Q: What is the target, and where does the binder sit?

A: It is HybF, a hydrogenase maturation factor from Escherichia coli O6:H1. The site spans its N-terminal helix, a second helix and the edge of its C-terminal strand.

Q: Here is the target: MHELSLCQSAVEIIQRQAEQHDVKRVTAVWLEIGALSCVEESAVRFSFEIVCHGTVAQGCDLHIVYKPAQAWCWDCSQVVEIHQHDAQCPICHGERLRVDTGDSLIVKSIEVE

And the starting minibinder, of 83 residues: QPPIRVKITPLSGGRRRFEFLDELSLSSSLSFDEMLATMSRAEFLRFRRIFLEKLREKGPKYKEEVERYKKQFARVYKRVFEQ

Backbone model:
Amino acid sequence: MHELSLCQSAVEIIQRQAEQHDVKRVTAVWLEIGALSCVEESAVRFSFEIVCHGTVAQGCDLHIVYKPAQAWCWDCSQVVEIHQHDAQCPICHGERLRVDTGDSLIVKSIEVE
Amino acid sequence: QPPIRVKITPLSGGRRRFEFLDELSLSSSLSFDEMLATMSRAEFLRFRRIFLEKLREKGPKYKEEVERYKKQFARVYKRVFEQ
């Protein structure tokens, strides 16, 4: 399961921050799923709960937000939103796109005590 | 390593909110089996128990998936800890 390895990486980041800032417990986490990240929310929730066991984040509230991908269209020189790999520009239908954001799972924020 | 930039905002009751100012895009080069192989014996057995417990809690339609993972855990355990 790809989501398990990604969630493990997220918890490692969170643990490092908790150690650096004298955190007793992580009570909430916000993750962002990019449209092109190829991860599913239900799999992320399953995976995150498992990898949090035995850490300062065990039992935390997990909040997931969804983000469309943004790409630069070389044909019409503007940023456009796309929702799948191999998409055409929604404005000019050109195929020369550089994906700039929305292709990954991102740790946005946490709440701690 | 460069520090992670974070905005820290105090909340009520001694709580704090950490907002990460850079995009912390997650990546992993490890497959499921490779991730398991990095664990100690004790860590592996604890992870297996929790994983299977949570998978069973998803409902009876996952019974075949539970059995497939049990076999996968057994194969990785044998490869890593019994050789």

What kind of evidence is there?

A: All structures and binding changes here are computed predictions, not experimental observations.

Q: For the first round, explain what leucine in place of the binder's Phe18 does to binding.

A: It leaves predicted binding about unchanged, so the start remains the baseline. The smaller side chain loses target Val23 and Val112 but keeps His21 and Ile110, along with the strand's backbone hydrogen bond to Ile110. The ring seems dispensable.

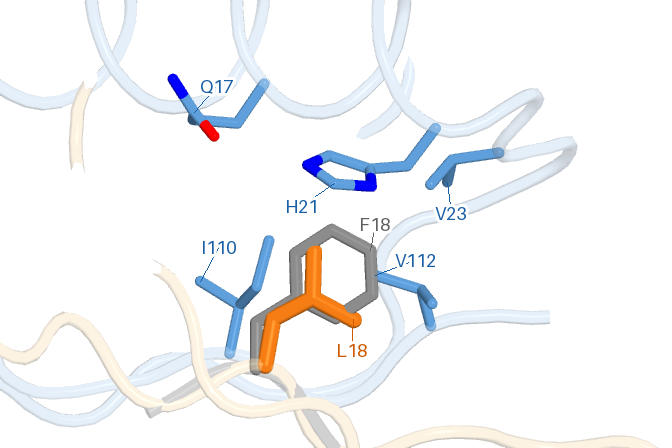
Leucine (orange) in place of Phe18 (gray), with target His21, Val23, Ile110 and Val112 in blue. Only one of the repeated predictions is pictured each time, with dashes for its possible hydrogen bonds; the discussion ignores those that don't recur across predictions.

Q: Do valine in place of Arg16, tyrosine in place of Ser28, asparagine in place of Met35 and tyrosine in place of Leu55 improve binding?

A: No, predicted binding is far worse. In the baseline, Arg16 pairs with target Val112, while the others touch target Leu4, Ser5 or Phe46. The variant cannot be placed reliably, so the cause is unclear.

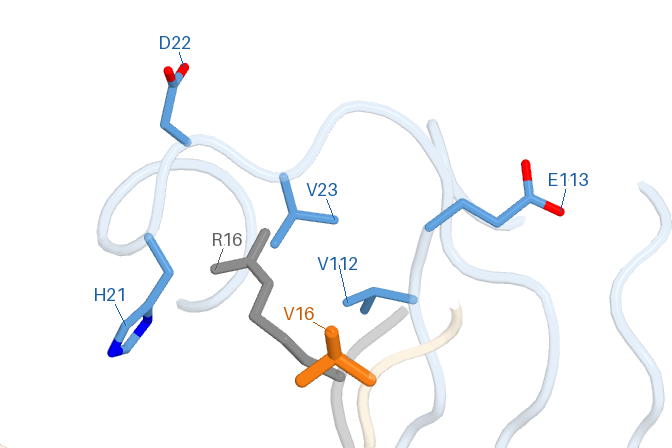
Valine in place of Arg16, near target His21, Asp22 and Val112.

Q: Do valine in place of Arg17, methionine in place of Leu26 and isoleucine in place of Lys54 do anything at all?

A: Not really, the prediction is neutral. Val17 still touches target Glu111, and Met26, in the binder's loop, trades target Val107 for Ile13. Ile54 keeps its packing without the salt bridge to target Glu49, suggesting that this charge pair is not essential.

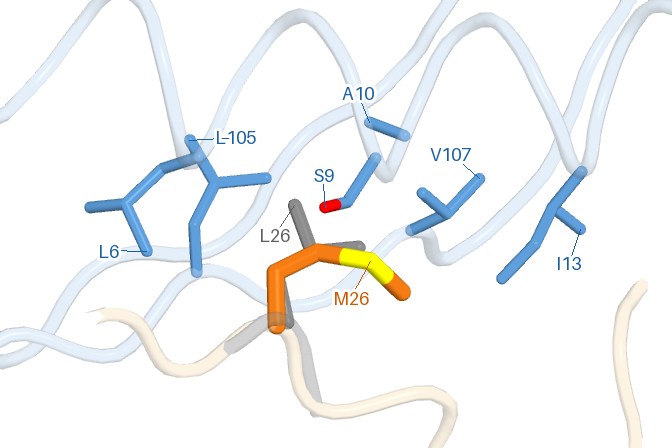
Methionine in place of Leu26, among target Leu6, Ala10, Ile13 and Leu105.

Q: Explain the effect of alanine in place of Arg16, tyrosine in place of Phe20, tryptophan in place of Leu26 and valine in place of Leu55.

A: They severely impair modelled binding, leaving no dependable pose. Leu26 fits between the target's first helix and its strand, where tryptophan may be too bulky, but any of the four could be responsible.

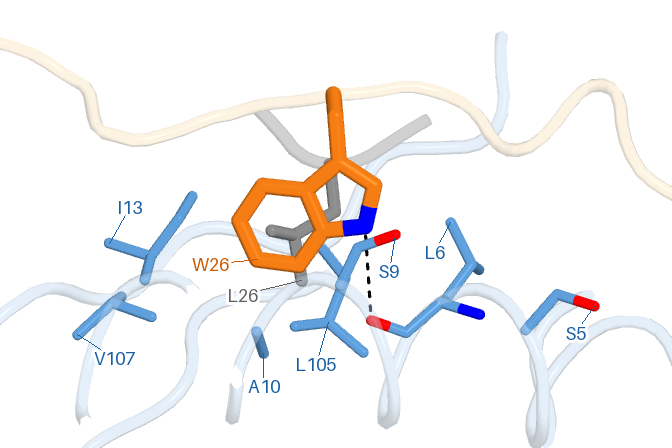
Tryptophan in place of Leu26, near target Leu6, Ala10, Leu105 and Val107.

Q: Is binding better with isoleucine in place of Arg16, valine in place of Ser28, serine in place of Met35 and leucine in place of Phe51?

A: No, it is expected to be much worse, and the pose is uncertain. Isoleucine cannot reproduce arginine's side-chain hydrogen bonds to the backbone of target His21 and Asp22. Shrinking Met35 and Phe51 might also loosen packing around target Leu4.

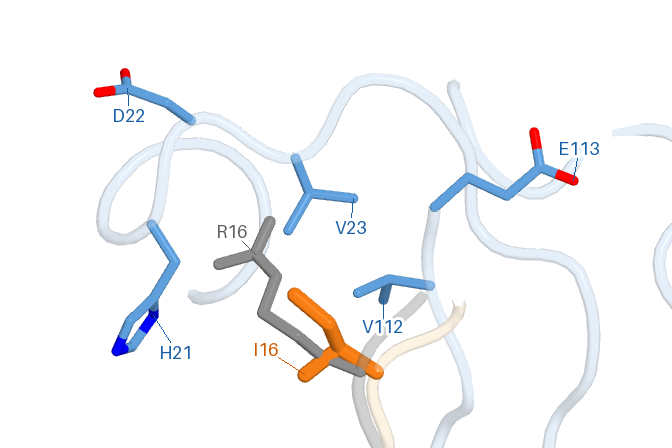
Isoleucine in place of Arg16, beside target His21, Asp22 and Val112.

Q: Does anything change with arginine in place of Glu23, asparagine in place of Ser27 and alanine in place of Lys63?

A: Not really, computed binding is similar. Reversing the charge at loop position 23 exchanges a salt bridge to target Lys67 for one to Glu32, while putting like charge near target Lys108. Binder position 27 only grazes the target, and 63 makes no lasting contact.

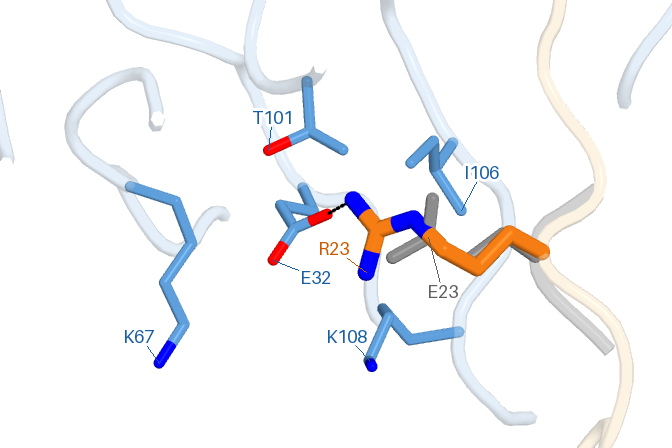
Arginine in place of Glu23, with target Glu32, Lys67 and Lys108.

Q: Explain what leucine in place of Phe18, glutamate in place of Arg46 and leucine in place of the binder's Ile50 do.

A: They leave predicted binding about where it is. Leu18 again keeps the strand pairing, and position 46 has no stable contact either way. Leu50, on the binder's second helix, meets target Ile50 and His53 just as isoleucine does.

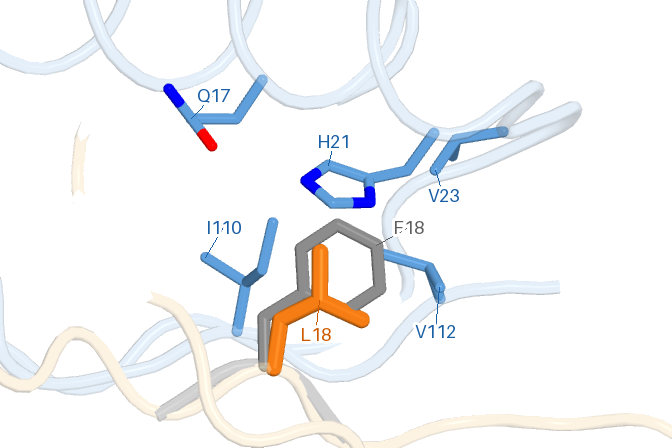
Leucine in place of Phe18, near target His21 and Ile110.

Q: Does alanine in place of Met35 make it bind better?

A: Yes, predicted binding rises slightly, and this becomes the baseline. Alanine, in the binder's first helix, still touches target Leu4 and Ser5. Binder Ser28 gains a hydrogen bond to target Ser5, and the Leu30 backbone one to target His2, though Phe51 loses target Met1 and Leu4. The smaller residue may let the loop settle closer.

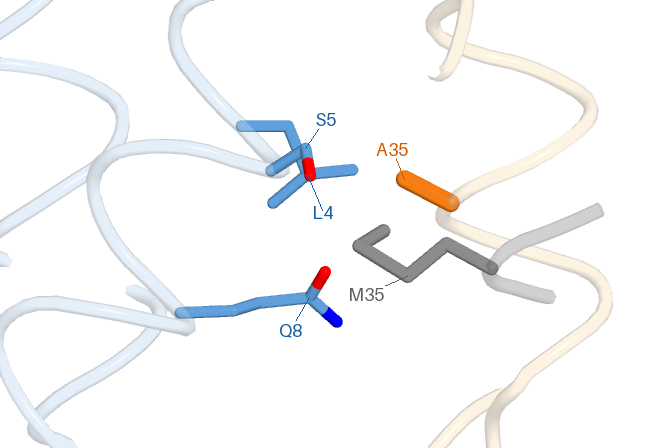
Alanine in place of Met35, beside target Leu4, Ser5 and Gln8.

Q: Do glutamate in place of Arg15, glycine in place of Arg16, leucine in place of Phe20 and phenylalanine in place of Leu36 have any effect?

A: Yes, they greatly weaken modelled binding, and no trustworthy pose emerges. Arg15 forms a salt bridge with target Glu111, which glutamate would probably repel, and glycine may destabilize the pairing strand. Neither effect can be separated from the changes at 20 and 36.

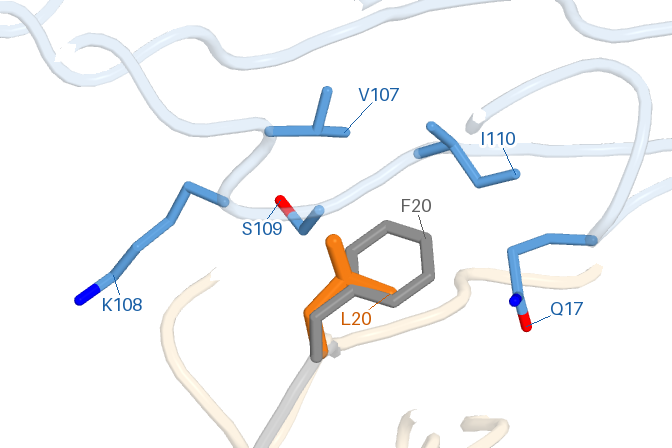
Leucine in place of Phe20, near target Gln17, Val107 and Ile110.

Q: Explain what leucine in place of Phe18, glutamate in place of Ser25 and isoleucine in place of Leu26 do.

A: They enhance predicted binding, and all three enter the baseline. Glu25 keeps the hydrogen bond to target Ser104 and adds packing against it and Ile106. Ile26 reaches target Ile13 instead of Val107. Since Leu18 alone is neutral in the starting design, the loop pair is the likelier source.

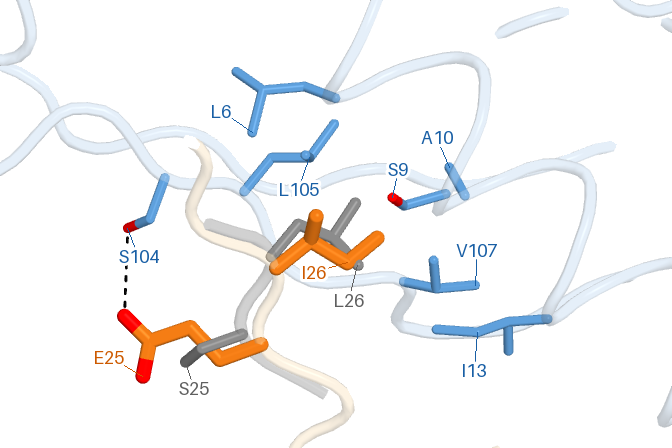
Isoleucine in place of Leu26 and glutamate in place of Ser25, with target Ile13, Ser104 and Leu105.

Q: Do asparagine in place of Phe20, asparagine in place of Ser29 and isoleucine in place of Phe51 help?

A: No, computed binding is far worse, with no reliable placement. Phe20 lies across target Gln17 and Val107 through Ile110, a surface that a small polar residue probably covers poorly. Changing Phe51, against target Phe46 and Ile50, could also contribute.

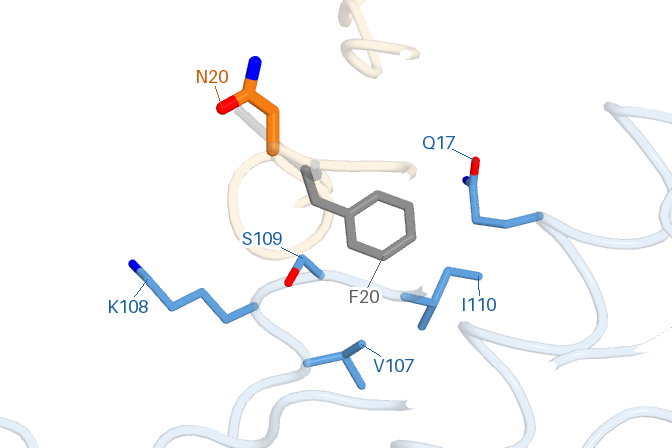
Asparagine in place of Phe20, near target Gln17, Val107 and Ile110.

Q: Do leucine in place of Ile26, glycine in place of Ser28, aspartate in place of Ser29 and leucine in place of the binder's Ile50 do anything?

A: Yes, they strengthen predicted binding and make the new baseline. Leu26 gives up target Leu6 and Ile13, but the backbones of binder residues 27, 28, 30 and 35 gain hydrogen bonds to target Ser9, His2, Ser5 and Gln8, respectively. Asp29 makes little contact, and Leu50 keeps the same partners. The loop may fit better, though no single substitution can take the credit.

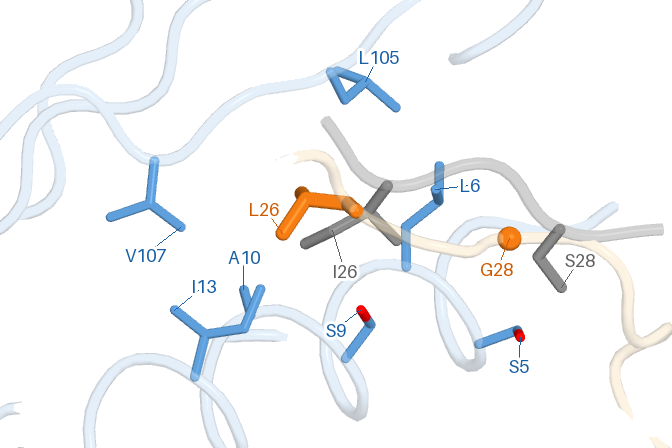
Leucine in place of Ile26 and glycine in place of Ser28, with target Ser5, Ser9 and Leu105.

Q: Explain the effect of aspartate in place of Glu19, valine in place of Gly28, glycine in place of Asp29 and tryptophan in place of Phe51.

A: Expected binding is about unchanged, so the baseline stays. Val28 adds packing on target Leu6 and Leu105, and Trp51 on target Met1 and Ser47, while Asp19 largely lets go of target Ser109. Gains and losses may cancel.

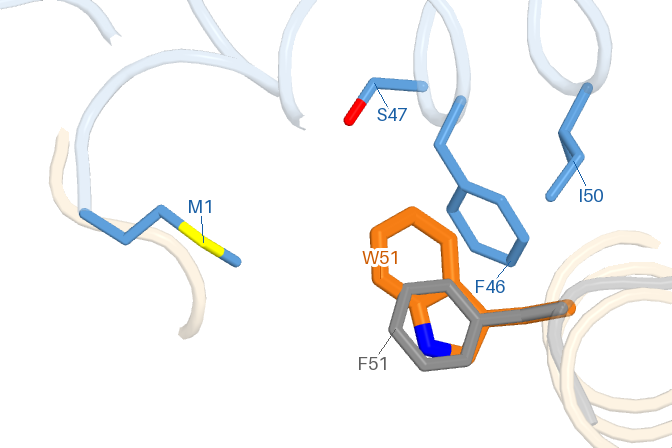
Tryptophan in place of Phe51, among target Met1, Phe46, Ser47 and Ile50.

Q: Does histidine in place of Leu26 improve binding?

A: No, predicted binding is far worse. Histidine still lies against target Ala10 and Leu105, but a side-chain hydrogen bond replaces the backbone pairing with Leu105. Binder Leu24 also loses its pairing with target Val107, and Ser27 its bond to target Ser9. A polar ring in this largely nonpolar pocket seems to dislodge the loop.

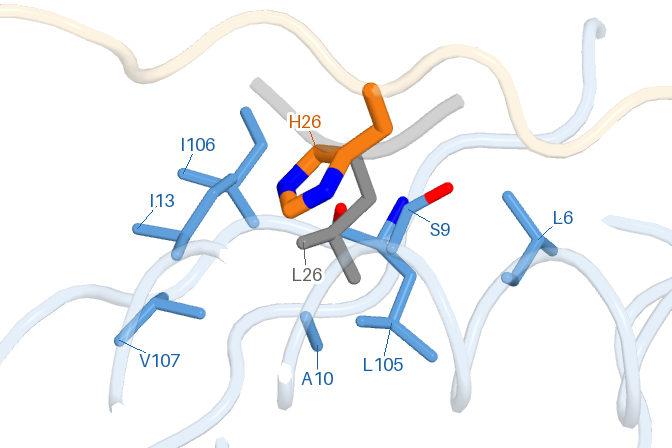
Histidine in place of Leu26, among target Ala10, Ile13, Leu105 and Val107.

Q: Does valine in place of Gly28 do anything on its own?

A: Not really, it is predicted to be neutral and is not kept. It retains the backbone hydrogen bond to target His2 and adds packing on target Leu6 and Leu105. The contacts do not explain why that brings no gain.

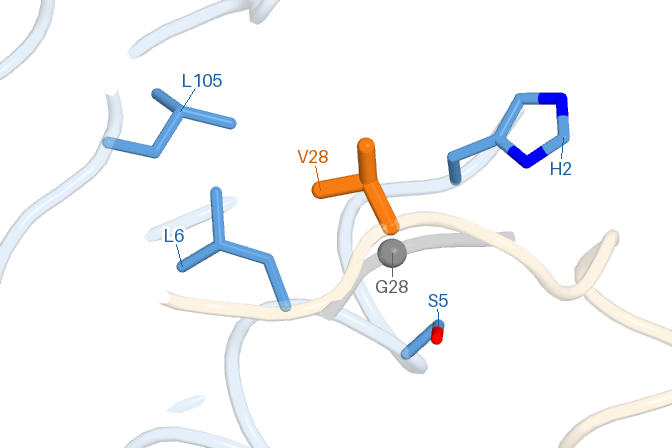
Valine in place of Gly28, near target His2, Leu6 and Leu105.

Q: Which design is best overall?

A: The current baseline, predicted to bind far better than the start: QPPIRVKITPLSGGRRRLEFLDELELSGDLSFDEALATMSRAEFLRFRRLFLEKLREKGPKYKEEVERYKKQFARVYKRVFEQ

It differs from the start by Leu18, Glu25, Gly28, Asp29, Ala35 and Leu50.

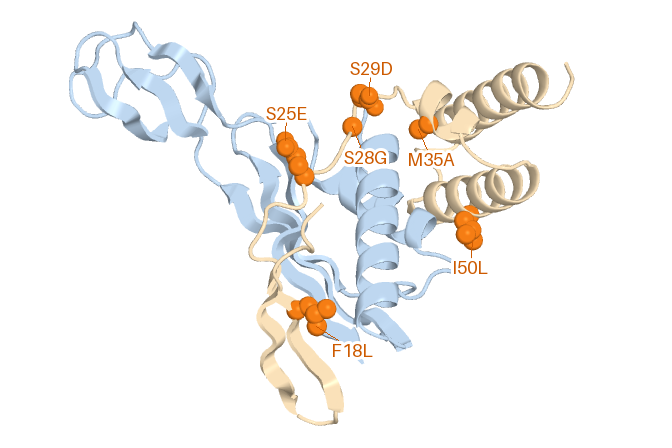
The final complex, with the target pale blue, the binder pale orange and side chains that differ from the start as orange spheres.

Q: What does this target want from a binder?

A: The predictions favor backbone pairing along its C-terminal strand, through binder positions 16, 18, 20, 24 and 26. Position 26 suits a nonpolar chain such as leucine, isoleucine or methionine, and 18 takes leucine or phenylalanine. Arg16 and Phe20 look worth keeping: every variant that changes either fares far worse, although always with other substitutions present.

Near the target's N-terminus, they favor a loop that offers backbone hydrogen bonds and, slightly, alanine over methionine at 35. Nonpolar residues at binder positions 47, 50, 51 and 55 cover target Phe46 and Ile50. The clearest thing to avoid is histidine at 26, with tryptophan there also suspect, and extra packing alone does not guarantee better predicted binding.